A binder for this site on a Fic family protein from Rothia had to cover a mostly helical surface where small and bulky nonpolar side chains lay beside charged ones, with a short stretch of strand and nearby loops completing the patch. The chemical problem was to shield nonpolar surface from water without stranding polar groups. All structures and outcomes described here were predicted computationally, and none was measured in an experiment.

Target sequence (possibly a single domain of the protein): MSSAHISVDTALAIHQLLINRFGGSAGVRDLDTLEGILQSPYQTFGGEELYPHIVDKAVHLCVEVIRQHPFVDGNKRVAVALLGALLECHGFYLVDDSTHLYNKVIGLVTHVCSIEEFTQYVHSHLTSSLE

Starting nanobody (VHH) sequence: QLQLVESGGGLVQAGGSLRLSCTASGFLFIMGWFRQGPGKEREFVASIKYFNGRTYYADSVKGRFTISRDNAKNTLYLQMNSLKSEDTAVYYCATSVTVLLLELQEEEADYWGKGTRVTVSS

Predicted structure:
């Protein structure tokens, strides 16, 4: 059984690829913060997961990258990419236009879109890997 | 800059087999193969997702071609069996940074290899 976690090395590789494609300054501002963000969807309290549903885990991951800004640049794009990657690790994927998803994340950052609305958006575009 | 290098093309008899390789210099969300036959538009052949290994095939190659990858080597493979003259083309490796793609579409591909030629003789 493979781990469903996104490793720090994978997150760094995703960031570098996005910087190369879309521009911005390379670099991680706080590696320990990044590591904590990547583990946070799997936190438990009293033996129960705080985010038991995959969509809640993926949304939490996205929000924490935006909030904590672990990278010098490209945090919003990385947040989008990590959301998609985490869903894929759990056998799901989002099917939508990448510009539309990015604009939803911008709405989340600017408080035009609530976390509840964003979570519903993710649910409505979720597709299983099962054929 | 991400680089994709194809290899393994050549001349093969109809009914034969060939394996193409594509080595990437960096991380890839989705990789795929496209081909362009003489006088034709470039067309999708197959793609594979990095995280879950889900594969997609064009109807024309389904059952004959198998896409796979070795993540440790950043290498994509295309095993082509039961080759037909219609499979004659330049084969291109491509990738996208867009993690939301179900399958790789030509318009969404961000990086392309230079191609490797496959000729299937009668």
């Amino acid at each position: 059984m493979s781990s469903a976690h996104i490793s720090v090395d994978t997150a760094l590789a995703i960031h570098q690829l996005l910087i190369n494609r879309f521009g911005g300054s390379a670099g991680v501002r706080d590696l320990d913060t990044l590591e904590g963000i990547l583990q946070s969807p799997y936190q438990t309290f009293g033996g129960e997961e705080l985010y038991p549903h995959i969509v809640d885990k993926a949304v939490h991951l996205c929000v924490e990258v935006i909030r904590q800004h672990p990278f010098v640049d490209g945090n919003k794009r990385v947040a989008v990419a990590l959301l998609g990657a985490l869903l894929e690790c759990h056998g799901f994927y989002l099917v939508d236009d990448s510009t539309h998803l990015y604009n939803k994340v911008i709405g989340l950052v600017t408080h035009v879109c609530s976390i509840e609305e964003f979570t519903q958006y993710v649910h409505s575009h979720l597709t299983s890997s099962l054929e | 800059q991400l680089q994709l290098v194809e290899s393994g093309g050549g001349l093969v008899q109809a009914g034969g087999s060939l394996r193409l390789s594509c080595t990437a210099s960096g991380f890839l969300f989705i990789m795929g193969w496209f081909r362009q036959g003489p006088g034709k538009e470039r067309e999708f052949v197959a793609s594979i997702k990095y995280f879950n290994g889900r594969t997609y095939y064009a109807d024309s190659v389904k059952g004959r071609f198998t896409i796979s990858r070795d993540n440790a080597k950043n290498t994509l493979y295309l095993q082509m069996n039961s080759l037909k003259s219609e499979d004659t083309a330049v084969y291109y490796c491509a990738t996208s940074v867009t993690v939301l793609l179900l399958e790789l579409q030509e318009e969404e591909a961000d990086y392309w290899g230079k191609g490797t030629r496959v000729t299937v003789s009668s």

Residues were numbered sequentially along each chain, not by an antibody convention. In the starting model, binder Phe27 and Phe29 in CDR1 lay along the target helix running through Thr10, Ala13, Ile14 and Leu17. CDR2 faced target Glu88 and Tyr93, while CDR3 spanned the surface from target Arg21 to Leu94. Each variant was made from, and compared with, the best design at that point, termed the baseline.

The N52S/V97D variant ranked better than the starting design and became the baseline. In CDR2, Asn52 had hydrogen-bonded to target Ser129; the smaller Ser52 instead nestled against target Glu88 and Tyr93 and hydrogen-bonded to both. Neighboring binder Phe51 also gained a backbone hydrogen bond to Glu88. In CDR3, Asp97 gave up the valine's contacts with target Leu18 and Phe22, kept those with Leu17 and Arg21, and formed a salt bridge with the arginine. Either substitution could have supplied the gain.

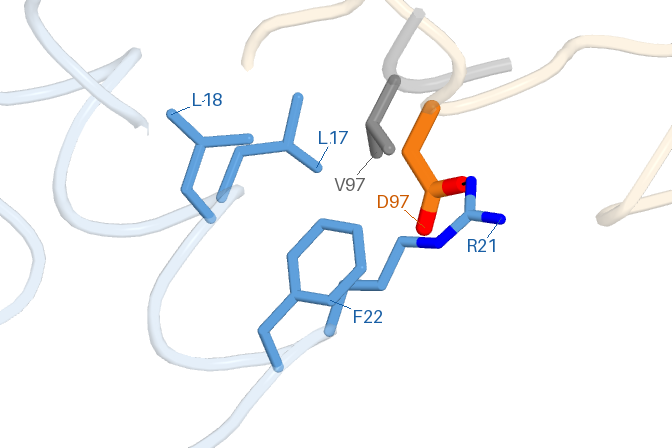
V97D is shown with the old side chain in gray, the new one in orange, and target Leu17, Leu18, Arg21 and Phe22 in blue. In every panel, a dashed line is a polar contact in that particular model; the discussion ignores those that don't recur across predictions.

F51R was predicted to weaken binding greatly. Binder Phe51 had rested among target Thr10, Ala85, Glu88 and Cys89, bridging two helices, whereas the arginine variant could not be placed reliably on the target. This spot probably suited a flat, nonpolar ring much better than a flexible cation that is costly to remove from water.

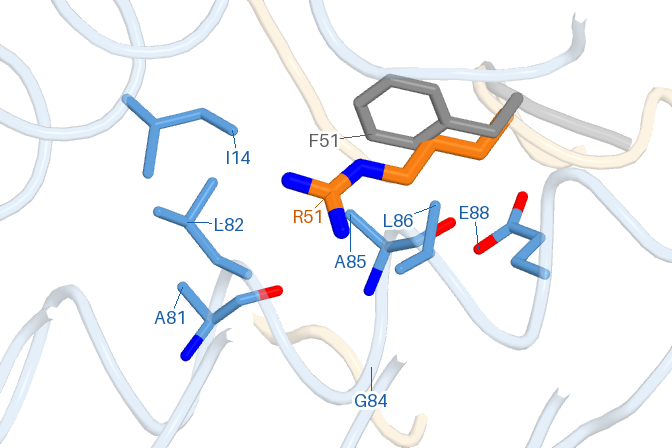
F51R is overlaid on the baseline pose, near target Ile14, Ala81, Ala85 and Glu88.

With F27Y/K49D, the design ranked far worse. Binder Phe27 had touched target Ala13 and Ile14, and binder Lys49 had lain against target Tyr93 while forming a salt bridge with Glu88. No dependable complex emerged for the variant. Aspartate may have repelled Glu88, and the tyrosine hydroxyl may have suited the nonpolar helix face poorly, but the effects were not separated.

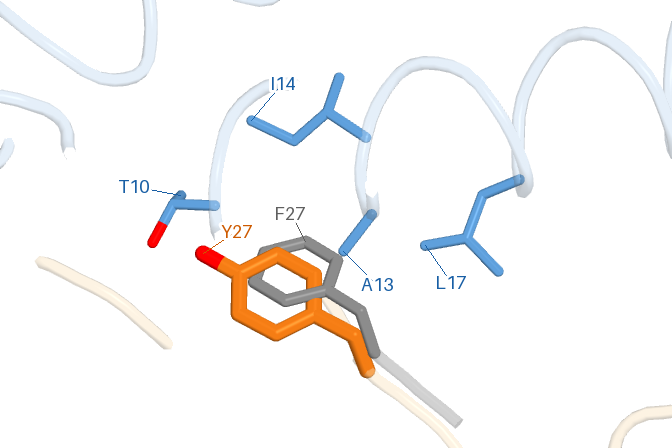
F27Y is shown beside target Thr10, Ala13, Ile14 and Leu17.

T98N made predicted binding much stronger and was carried forward. In CDR3, Thr98 had hydrogen-bonded to target Arg21, whereas Asn98 only grazed the target's Ser98. Exchanging a hydrogen bond for so marginal a contact did not explain the large gain.

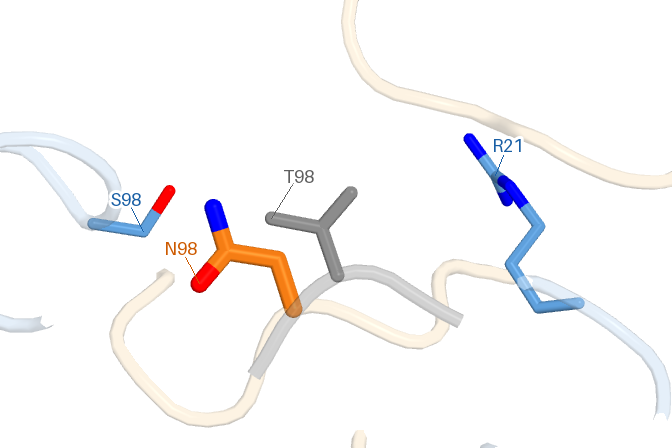
The binder's T98N substitution is shown with target Arg21 and Ser98.

K49Y ranked far worse than this new baseline. Binder Lys49 had both leaned on target Glu88 and paired with its charge, and with tyrosine there the binding mode became uncertain. Because the substitution was made alone, it showed that position 49 itself mattered. Loss of the positive charge, crowding by the ring, or both could have been responsible.

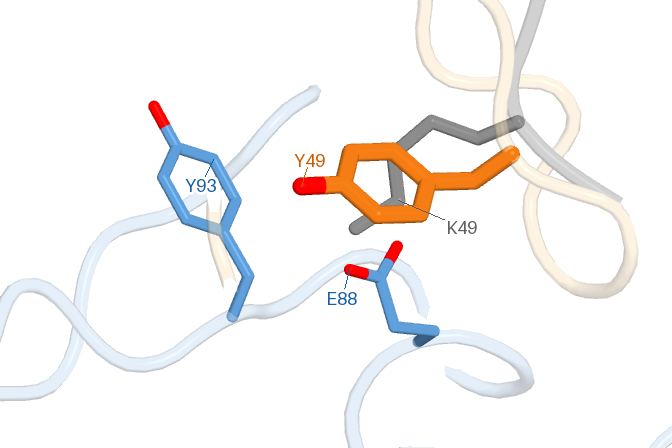
K49Y is shown next to target Glu88 and Tyr93.

For K49G/L102R, predicted binding was much weaker. Gly49 had no persistent contact with the target, so the salt bridge to Glu88 was gone, and the backbone hydrogen bonds from binder Phe51 and Ser52 to that glutamate disappeared too. In CDR3, Arg102 lay against target Tyr93 as the leucine had. New contacts from binder Arg54 to target Ser129 and from binder Leu100 to target Gly84 evidently did not compensate. The pattern suggested a loosened CDR2, although a cost from Arg102 could not be excluded.

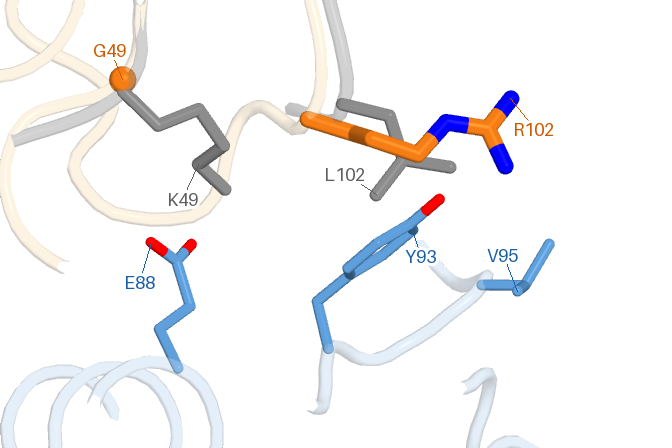
L102R and K49G are shown with target Glu88, Tyr93 and Val95.

The K49G/D97V variant ranked far worse. Binder Val97 regained target Leu18 and Phe22 at the expense of the salt bridge to Arg21, while binder Gly49 scarcely reached target Glu88 and binder Ser52 no longer packed against target Tyr93. Ion pairing was thus lost at both positions. The glycine shared with the preceding variant made position 49 the likelier cause, though neither variant isolated it.

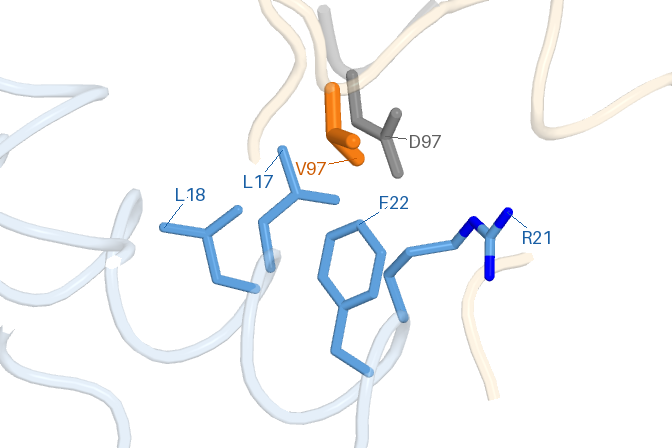
D97V is shown among target Leu17, Leu18, Arg21 and Phe22.

Together, F29W/F51N/R54F were predicted to weaken binding sharply. In the baseline, binder Phe29 had contacted target Ile14, Leu17 and Ala81, binder Phe51 had covered the patch around target Ala85, and binder Arg54 had lain against target Tyr93. The variant gave no trustworthy arrangement to compare. Losing the ring at position 51 was a plausible cause, given F51R, but the bulkier Trp29 or uncharged Phe54 might also have contributed.

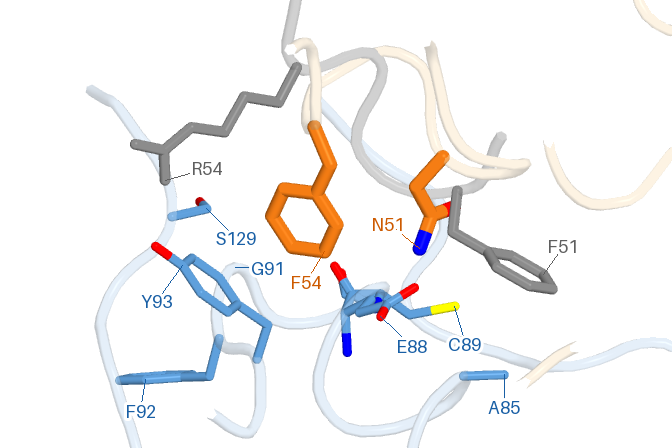
F51N and R54F are shown with target residues including Ala85, Glu88, Cys89 and Tyr93.

K49E/Y111G left predicted binding far weaker, and the nanobody's position on the target was unresolved. Binder Tyr111, at the end of CDR3, had only brushed target Arg21, whereas binder Lys49 had been the charge partner of target Glu88. Setting one carboxylate against another offered the simplest explanation, although glycine might also have made CDR3 more flexible.

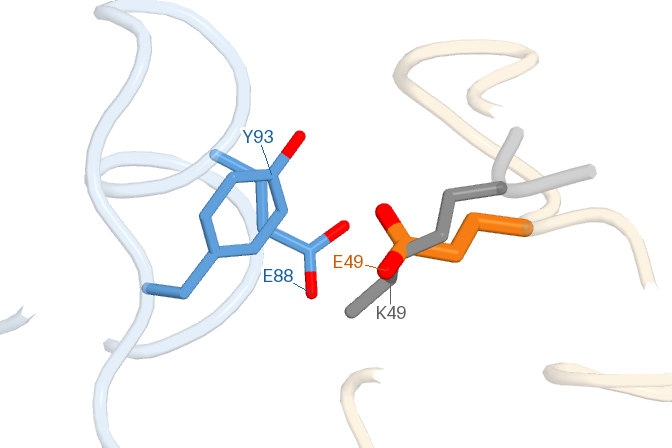
K49E is shown alongside target Glu88 and Tyr93.

The L28M/S52R/L100I combination ranked far worse and yielded no credible model of the complex. Binder Leu28 had made no lasting target contact, but Ser52 had fitted closely against target Glu88 and Tyr93, and binder Leu100 had met target Leu94, Ser98 and Leu101. Arginine was probably too large to reproduce the serine's hydrogen bonds, and the β-branched isoleucine may have fitted less well than leucine. No single substitution could be assigned the loss.

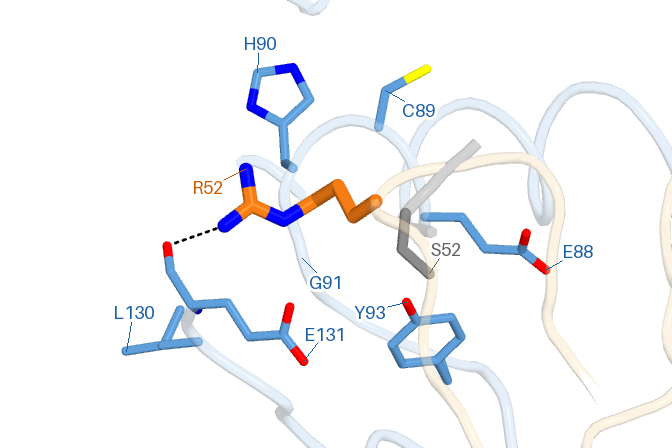
S52R is shown near target Glu88, His90, Tyr93 and Leu130.

L28S was predicted to strengthen binding and entered the baseline. Neither leucine nor serine at this CDR1 position engaged the target consistently, but adjacent Phe27 gained a contact with target Leu17. The benefit was presumably indirect: a small polar residue between the two phenylalanines may have let the loop settle more favorably along the helix.

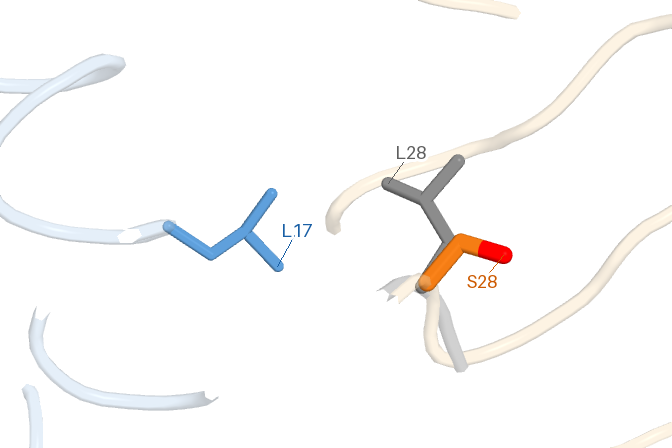
L28S is shown with target Leu17.

Predicted binding was weaker with L102W. Binder Leu102 had contacted target Tyr93, and the tryptophan kept that contact while extending to Val95, Thr127, Ser129 and Leu130. Meanwhile, binder Lys49 lost its packing against Tyr93. The large indole may have disturbed the way CDR2 and CDR3 shared this tyrosine, so that a wider footprint did not amount to a better fit. Leucine was retained.

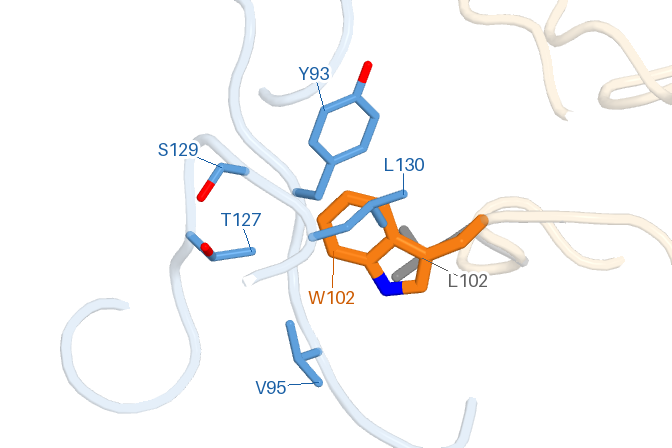
L102W is shown with target Tyr93, Val95, Thr127, Ser129 and Leu130.

Q105R left the ranking essentially unchanged, and the baseline stayed as it was. Neither glutamine nor arginine at this CDR3 position held a contact with the target, consistent with a site outside the interface that could tolerate an added charge.

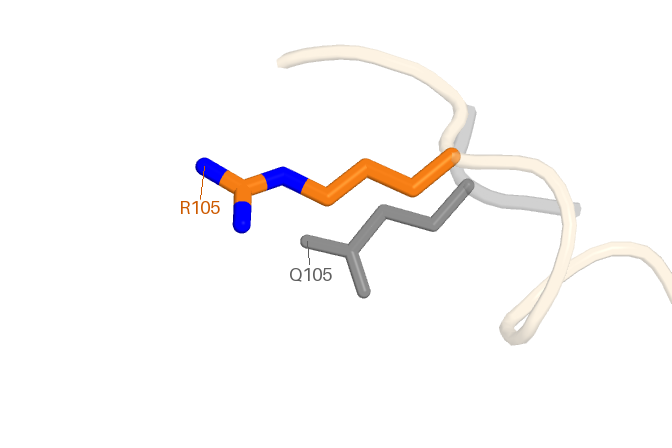
Q105R is shown with no target residue close enough to be drawn.

D97K was predicted to weaken binding severely. Binder Asp97 had sat against target Leu17 and Arg21 and formed a salt bridge with the latter; after the charge reversal, no well-defined complex was obtained. Since both valine and aspartate had been accommodated here, repulsion from Arg21 or the length of the lysine was a likelier explanation than loss of the salt bridge alone.

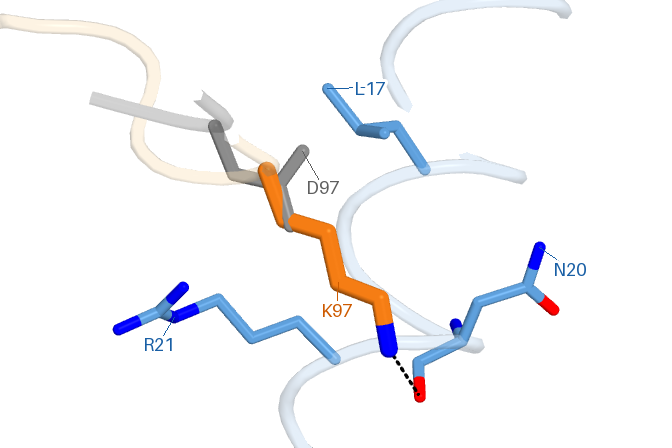
D97K is shown beside target Leu17, Asn20 and Arg21.

For F51L/R54N/D110T, the ranking was far worse. The substitutions removed the Phe51 ring from the patch around target Ala85, shortened the side chain that had reached target Tyr93, and eliminated the charge through which binder Asp110 had paired with target Arg21. The variant's placement was too uncertain for new contacts to be read. Leucine preserved nonpolar character at position 51, but the accompanying changes left open whether it could have replaced the ring by itself.

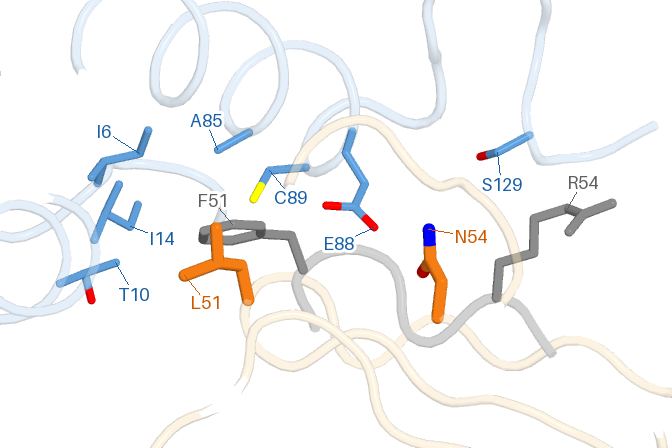
F51L and R54N are shown with target residues including Thr10, Ala85, Glu88, Cys89 and Ser129.

The S28T/D97V/Q105R variant ranked better, and all three substitutions were kept. Binder Val97 gave up the salt bridge to target Arg21 but still packed against that residue and Leu17, and it added Phe22. Thr28 and Arg105, like their predecessors, had no stable target contacts. Elsewhere, binder Asn98 gained a hydrogen bond to target Ser98, binder Val99 reached target Ala81, and binder Phe27 exchanged target Leu17 for Thr10. Better seating of CDR3 was a plausible explanation, although the credit could not be divided. The result also supported the inference that glycine, more than valine, had lowered the rank of K49G/D97V.

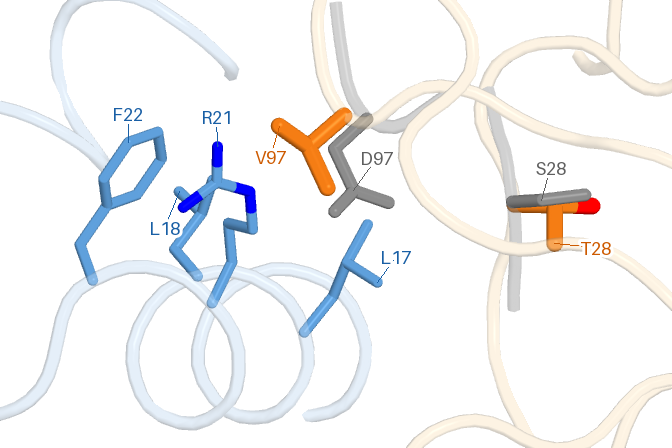
D97V and S28T are shown with target Leu17, Leu18, Arg21 and Phe22.

K49N gave weaker predicted binding and was not adopted. Binder Lys49 had lain against target Glu88 and Tyr93 and formed a salt bridge with the glutamate, which the shorter, neutral asparagine hardly reached. Binder Phe27 also lost target Thr10, binder Phe29 lost target Ala81, and the hydrogen bond from binder Asn98 disappeared. The penalty was milder than for the other variants altered at position 49, albeit on a different baseline. Polarity alone apparently could not replace the reach and charge of lysine.

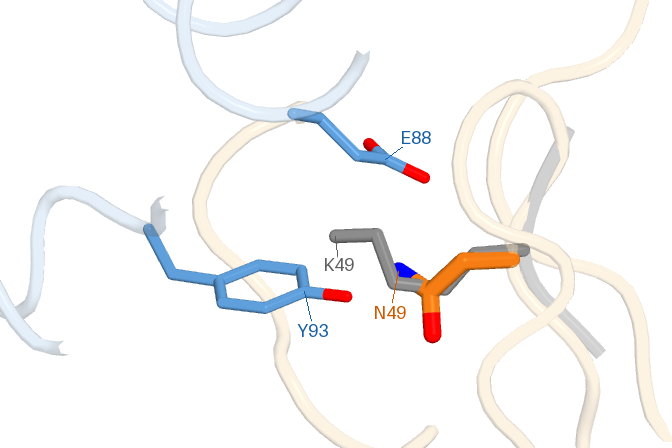
K49N is shown near target Glu88 and Tyr93.

The best design overall was therefore the one produced by S28T/D97V/Q105R. It differed from the starting nanobody by L28T/N52S/T98N/Q105R, position 97 having returned to valine. It ranked far better than the start, and its interface was modelled with confidence.

Final nanobody sequence: QLQLVESGGGLVQAGGSLRLSCTASGFTFIMGWFRQGPGKEREFVASIKYFSGRTYYADSVKGRFTISRDNAKNTLYLQMNSLKSEDTAVYYCATSVNVLLLELREEEADYWGKGTRVTVSS

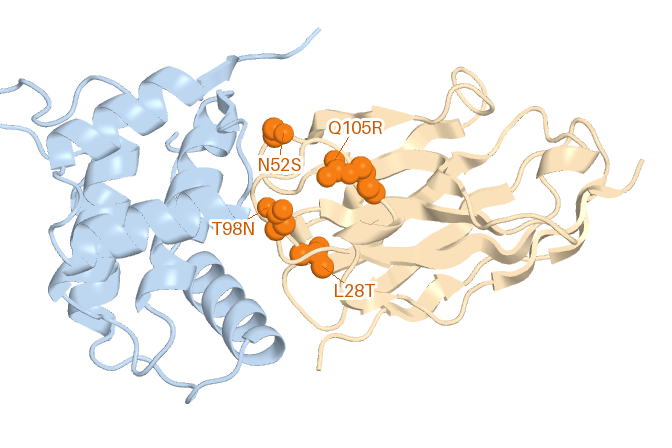
The whole final complex is shown with the target in pale blue, the binder in pale orange, and side chains that differ from the start as orange spheres.

Taken together, the predictions favored a binder whose CDR2 closely matched target Glu88 and Tyr93. This meant a long, positive lysine at position 49 for the salt bridge, phenylalanine at 51 over the patch formed by target Thr10, Ala85 and Cys89, and a small, hydrogen-bonding serine at 52. Single substitutions supported the first two preferences, whereas the serine was tested only in combination. Nonpolar contacts carried much of the remaining interface, with binder Phe27 and Phe29 on the helix around target Ile14, binder Val99 against target Ala81 and Gly84, and binder Leu100 against target Leu94 and Leu101, although none of these was varied alone.

In CDR3, the predictions strongly favored asparagine over threonine at position 98, and they preferred leucine to tryptophan at 102. Near target Arg21, they accepted valine or aspartate at binder position 97, with binder Asp110 supplying a salt bridge in the best design. Off the interface, a small polar residue was favored at position 28, while glutamine and arginine served about equally at 105. The changes to avoid were replacing Lys49, introducing a positive charge at 51 or 97, and adding bulk beside target Tyr93 at position 102 or, less certainly, at 52.